# Design review: a minibinder for a Streptomyces microflavus transcriptional regulator

The binder covered a largely helical surface where arginines bordered exposed leucines, and reached across to the target's N-terminal loop. The target was a transcriptional regulator from Streptomyces microflavus, possibly a single domain of it.

Target sequence: MTLQVATHRGPAEGVEAAHPRSARRVPATLAALAGPRHGTVSLPLHLAWSRLREFDLDQPRLQMSCYRLVLGEGMHDDLVEYLNRDLLVTMWPTLRTLISRDSRDVWEGAFDELALSARTAA

Starting binder, 86 residues: NNEKEAIVYFPLDLVRDFGLSVETVVNTTLNAVAAEAGEKGRKVAERIIKGSKTLEEVFERLAEKFSLKVMSKIQDAFIAVVQAQQ

Predicted complex (target, then binder):
Amino acid sequence: MTLQVATHRGPAEGVEAAHPRSARRVPATLAALAGPRHGTVSLPLHLAWSRLREFDLDQPRLQMSCYRLVLGEGMHDDLVEYLNRDLLVTMWPTLRTLISRDSRDVWEGAFDELALSARTAA
Amino acid sequence: NNEKEAIVYFPLDLVRDFGLSVETVVNTTLNAVAAEAGEKGRKVAERIIKGSKTLEEVFERLAEKFSLKVMSKIQDAFIAVVQAQQ
Repeated sequence: MTLQVATHRGPAEGVEAAHPRSARRVPATLAALAGPRHGTVSLPLHLAWSRLREFDLDQPRLQMSCYRLVLGEGMHDDLVEYLNRDLLVTMWPTLRTLISRDSRDVWEGAFDELALSARTAA
Repeated sequence: NNEKEAIVYFPLDLVRDFGLSVETVVNTTLNAVAAEAGEKGRKVAERIIKGSKTLEEVFERLAEKFSLKVMSKIQDAFIAVVQAQQ
């Protein structure tokens, strides 16, 4: 049985040698992440190329889906607009296993609070 | 509704991003369905997989046939597979 996985977009291969774009996307502090904690978030098309663009943050599965998309596809302004510091820290032990290693390394290197969250969840 | 739709697309993104094999995808799906909906549910899922051309079609048709509880079990199973590779 042969199944095809639909791919909507493949980014060009990584052209940056030391994660300079990823480092520049990351906010200066986690406190800058003052996005919503509750209710429904509508993501713009460049973040959510699937049919589902609205995420009820009060449902844990939708909260996780939203944050994974924003971390994976978002630029600096997207991160500041859509992510909340407390939610990100709480989700991080799970979320870090579901994003690329490069992104994980950048965020944990920039923010001791995330690196600590990863360790204390053991 | 929105929660079921999110559950459809989340596993597809994991398959793409972590390069899960077709065999892993099929076994993960069928085992999760069987665990929550029994052997009858497994047979329905097998028919859906055999009759589908794409993985997106598979999960869309599963969401039409199965409850949120079954679809949630499938999502959790894919998360566990990815976590086991870490």

All structures and outcomes here were model predictions, and experiments might show something different. Each candidate was made by editing the binder that was then the current lead.

## 1. S72G

Given S72G, the binder was predicted to bind the target better. S72, in helix 5, had hydrogen-bonded to target R61, and glycine did so through its backbone, while binder Q75 lost its bond to that arginine. Removing the side chain may have let R61 approach the helix more comfortably. This candidate became the current lead.

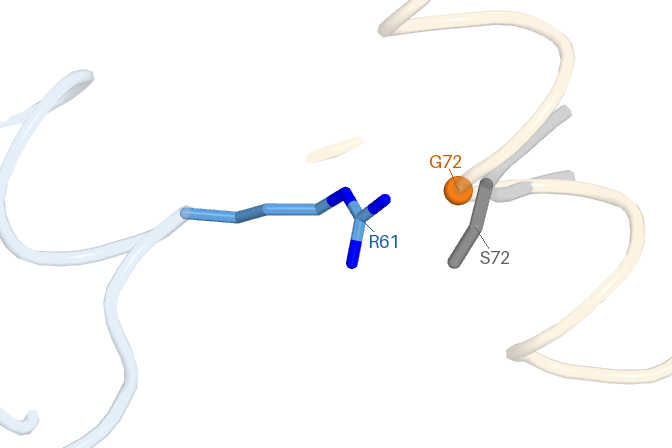
S72G beside target R61, with the old side chain gray, the new one orange and target residues blue. These views use one predicted model apiece and draw its polar contacts as dashes; the text follows the consensus of the predictions, so the two can differ.

## 2. E56M and V82L

The binder was changed by E56M and V82L, and predicted binding suffered. Position 56 had no steady target contact either way. In helix 5, V82 had rested against target L98, whereas leucine only grazed T97 and L98. Binder Q83 also lost its hydrogen bond to target T97. The longer side chain may have fitted poorly, though neither edit was tested alone. Both were dropped.

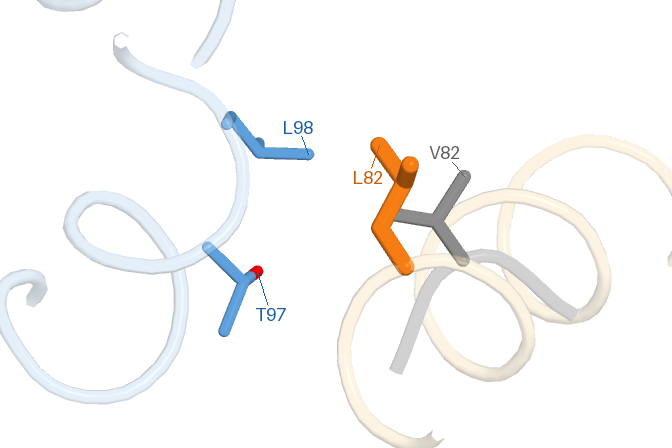
V82L with target T97 and L98.

## 3. R16K and G72S

All told, the variant with R16K and G72S was predicted to bind far more weakly. R16, in helix 1, had lain against target H8, and G72 had bonded to target R61. The candidate could not be placed reliably on the target, leaving no new contacts to interpret. Restoring serine undid the earlier gain, but its share of this large loss was unclear. Neither edit was kept.

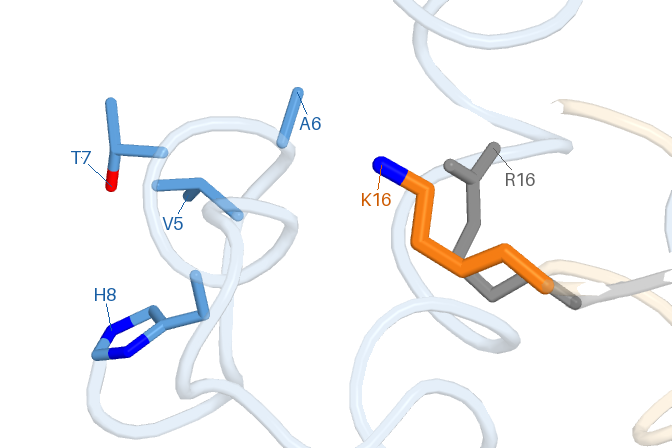
R16K near target V5, A6, T7 and H8.

## 4. E3Y

Swapped into the current lead, E3Y impaired modelled binding. E3, in helix 1, had touched target L62 and sat near the like-charged target D56. Tyrosine removed that repulsion and lay against target Q59 and L62, so the contacts did not explain the loss. Glutamate stayed.

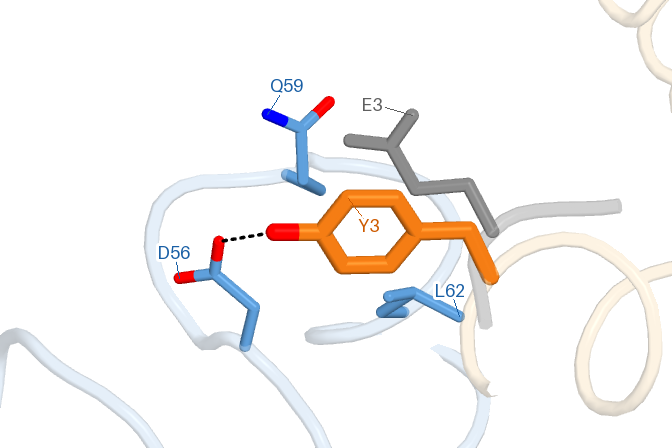
E3Y among target D56, Q59 and L62.

## 5. F10I and L14A

The variant carrying F10I and L14A was expected to bind much less strongly. In helix 1, F10 had covered target M64, S65 and R68, with L14 also against R68. After the edits, no dependable binding arrangement emerged. Shrinking two neighbouring hydrophobic side chains probably hollowed out the interface, although their effects could not be separated. Both edits were discarded.

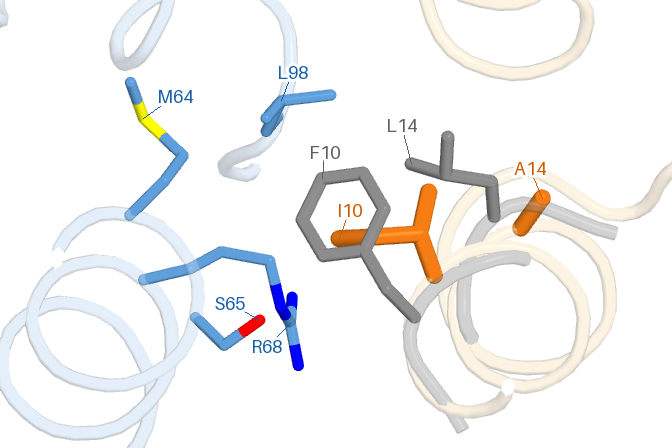
F10I and L14A facing target M64, S65, R68 and L98.

## 6. P11I

With P11I, the binder was predicted to bind far better. Neither residue made steady target contact, but binder F10 regained target L98, and binder Q75 again hydrogen-bonded to target R61 in place of packing against it. Proline lacks the backbone NH that a helix needs, so replacing it plausibly regularised helix 1 right beside F10. This candidate became the current lead.

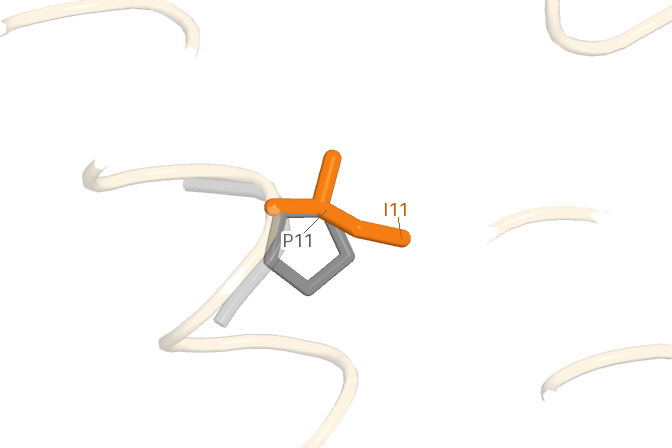
P11I, with no target residue close enough to be drawn.

## 7. N2I and Q75W

The binder received N2I and Q75W, and computed binding improved. In helix 1, N2 had touched target L52, while isoleucine reached both L52 and L62. In helix 5, tryptophan exchanged glutamine's hydrogen bond to target R61 for packing against R61 and M64. A broad indole ring suits both arginine and methionine. R61 also switched its salt bridge from binder D76 to binder E3. Both edits entered the current lead, with the credit unresolved by this comparison.

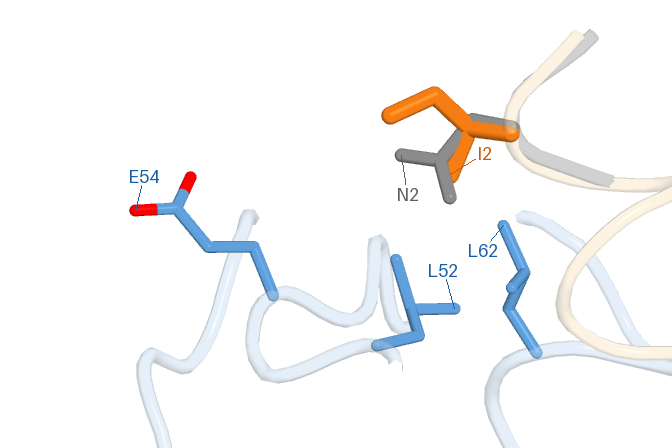
N2I near target L52, E54 and L62, with the old binder laid onto the new pose.

## 8. E56V

Overall, the E56V variant bound about the same in the model. E56, in helix 4, had only brushed target A6 and H8, and valine made no steady contact. So marginal a position apparently had little to lose. The current lead was retained.

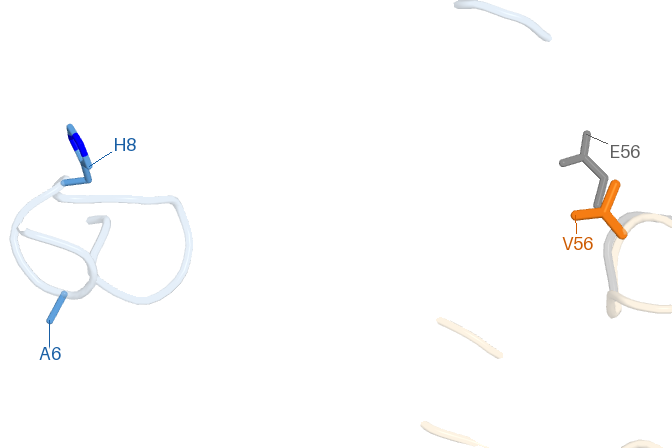
E56V near target A6 and H8.

## 9. E3L and I7K

Introduced together, E3L and I7K sharply impaired predicted binding. Leucine touched target L62 but gave up the salt bridge from E3 to target R61, which paired with binder D76 instead. Lysine lay against R61 as I7 had, now bringing like charges together. Both helix 1 edits plausibly made the arginine's surroundings less favourable, and neither was kept.

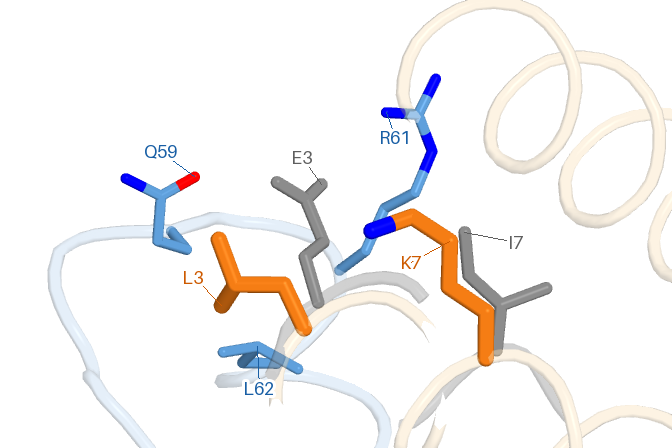
E3L and I7K beside target Q59, R61 and L62.

## 10. W75Q

The W75Q variant was expected to bind less strongly. Glutamine restored the hydrogen bond to target R61 but lost tryptophan's packing on R61 and M64. Binder G72 and D76 re-engaged R61, while binder E3 lost its salt bridge and I2 lost target L62. This reversal isolated tryptophan's benefit, suggesting that aromatic coverage served better here than the polar contacts. W75 stayed.

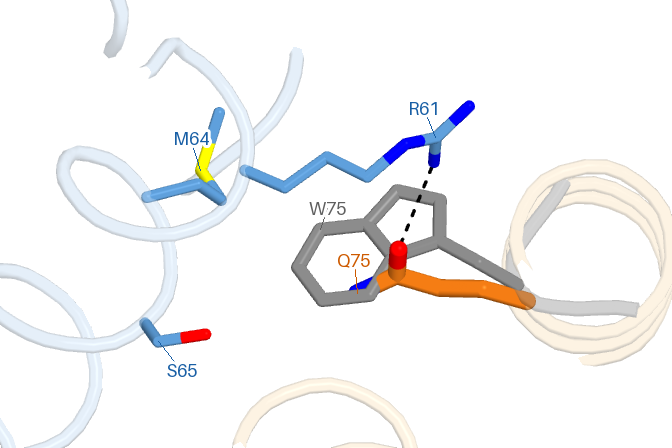
W75Q with target R61, M64 and S65.

## 11. K53R and L55S

Given K53R and L55S, the binder was predicted to bind much as before. Loop residue K53 had only skimmed target L3 and Q4. L55, in helix 4, had nestled against target L3 and V5 and shared a backbone hydrogen bond with Q4. Neither replacement held a steady contact, which suggested that this grip on the N-terminal loop contributed little. The edits were not adopted.

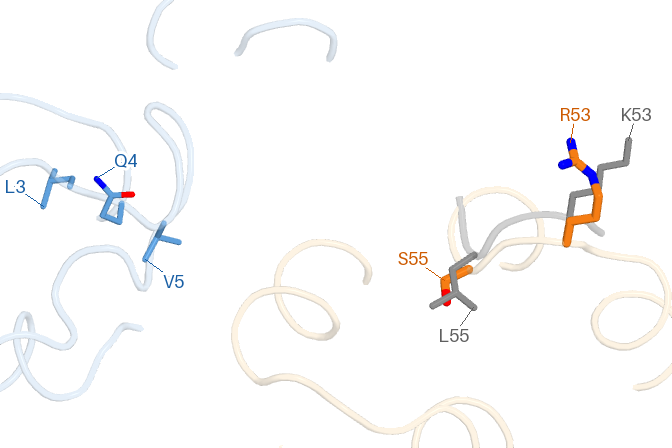
L55S and K53R near target L3, Q4 and V5.

## 12. I2V

The binder was changed by I2V, with no net effect on predicted binding. Valine touched target L52 and L62 just as isoleucine had, so the extra carbon seemed dispensable. The current lead kept I2.

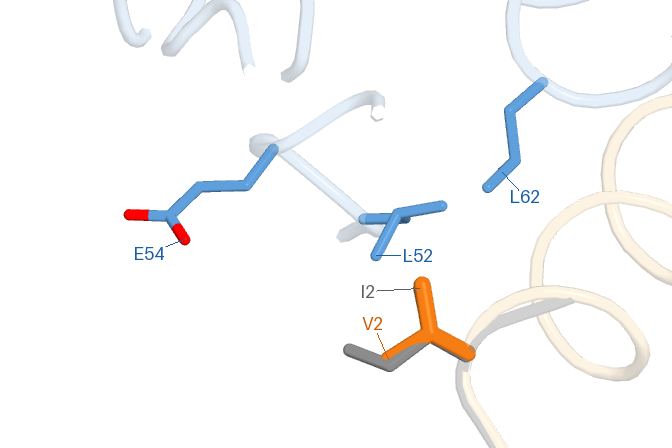
I2V beside target L52, E54 and L62.

## 13. E5D

On balance, the E5D variant had about the same modelled affinity. E5, in helix 1, had leaned on target L52, and the shorter aspartate made no steady contact. That contact was probably peripheral. The edit was not carried forward.

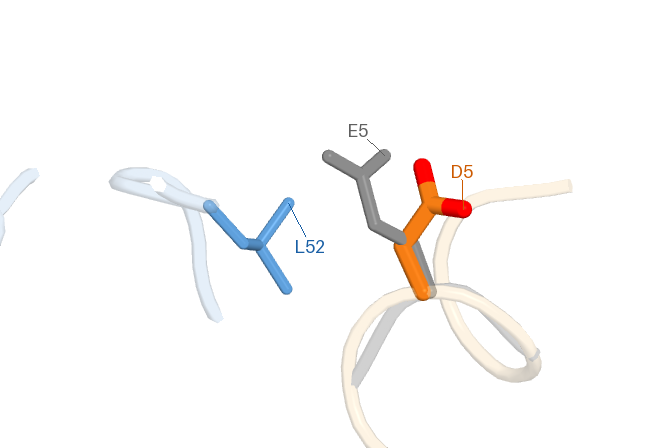
E5D next to target L52.

## 14. I2R and F10E

Placed in the current lead, I2R and F10E greatly weakened computed binding. Arginine kept target L52, lost L62 and formed a salt bridge with target E54. Glutamate bonded to target S65 and paired with R68, but gave up phenylalanine's contacts with M64 and L98. Binder L14 also lost target R68 and L98, and binder E3 lost its bridge to R61. The new charge pairs apparently could not replace hydrophobic packing. F10E was the likelier cause, though it was not isolated. Both edits were dropped.

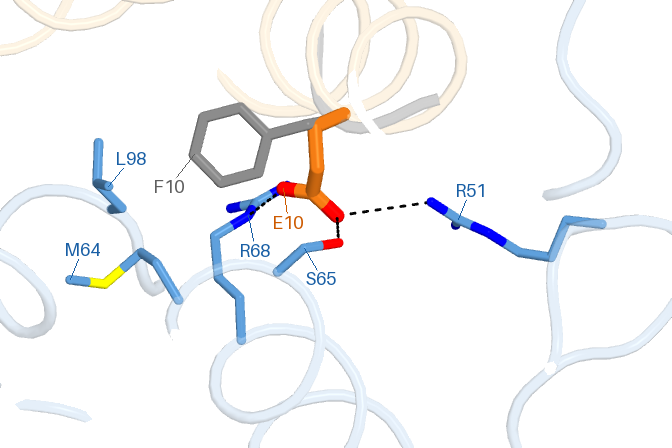
F10E among target R51, M64, S65, R68 and L98.

## 15. I2Q

The I2Q variant was expected to bind about as strongly. Glutamine kept target L52 and lost L62. Position 2 thus seemed not to need a hydrophobic side chain, which pointed further to Q75W as the source of the gain in candidate 7. The current lead was unchanged.

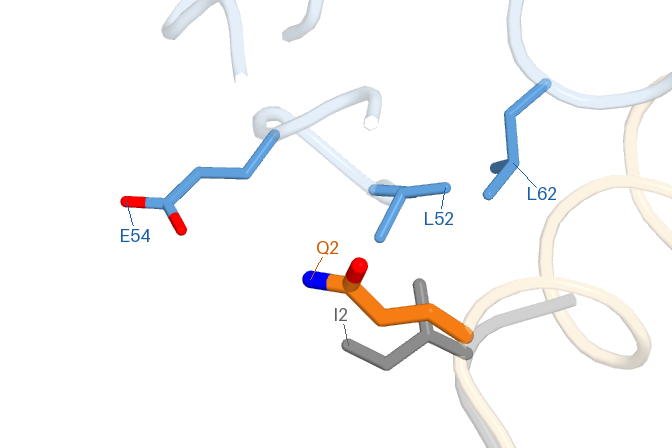
I2Q near target L52, E54 and L62.

## 16. R16Y

With R16Y, the binder was predicted to bind no differently. R16 had sat near the like-charged target R51 and R68, and tyrosine removed that repulsion and touched target T7. Target R51 lost its salt bridge to binder D13 but gained one to binder E60 and a hydrogen bond to binder Y9. These exchanges may have cancelled out. The edit was not kept.

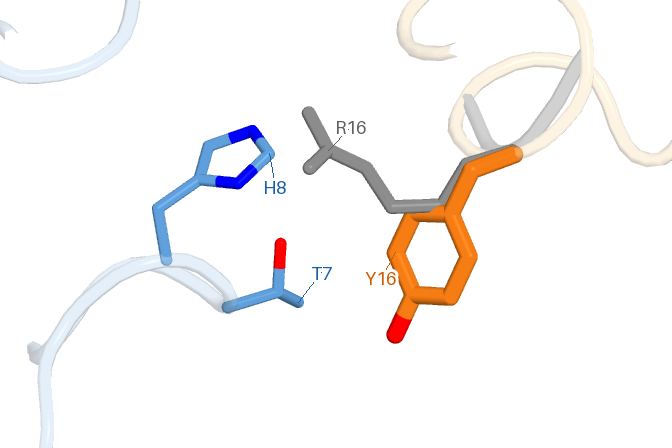
R16Y beside target T7 and H8.

## The final design

The best design was candidate 7, carrying N2I, P11I, S72G and Q75W. It was predicted to bind far better than the start, with a confidently modelled interface.

Final binder: NIEKEAIVYFILDLVRDFGLSVETVVNTTLNAVAAEAGEKGRKVAERIIKGSKTLEEVFERLAEKFSLKVMGKIWDAFIAVVQAQQ

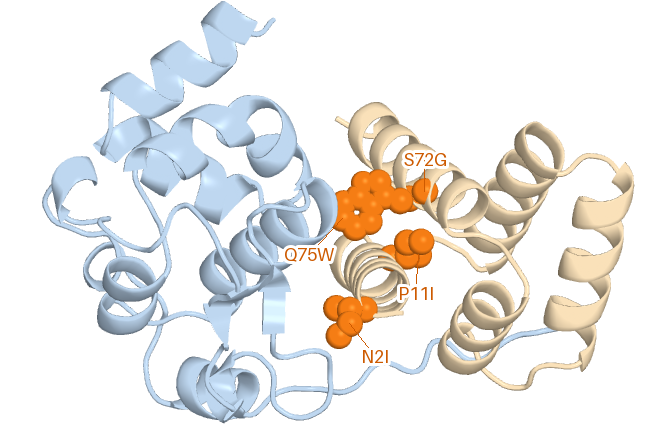
The whole final complex, with the target pale blue, the binder pale orange and side chains that differ from the start as orange spheres.

## What this target wants

The predictions favoured hydrophobic coverage of target M64, R68 and L98 by binder helices 1 and 5. That meant an aromatic F10 beside a bulky L14, with F18, I79 and V82 gathered on L98. Isoleucine was strongly preferred to proline at position 11, probably for the shape of the helix.

Around target R61, the favoured arrangement was a large aromatic at binder position 75, glycine at 72, a nonpolar residue at 7 and an acid at 3. Binder D13 and D17 paired with target R51 and R68, and binder Q83 and Q86 bonded to target T97 and R104, although these four positions were never edited. Binder positions 2, 5, 16, 53, 55 and 56 each tolerated at least one substitution without predicted gain.

The predictions argued against proline within helix 1 and against replacing E3 with tyrosine. On the less certain evidence of paired edits, they also disfavoured shrinking or charging the F10 and L14 patch, placing a positive charge against target R61, and enlarging V82.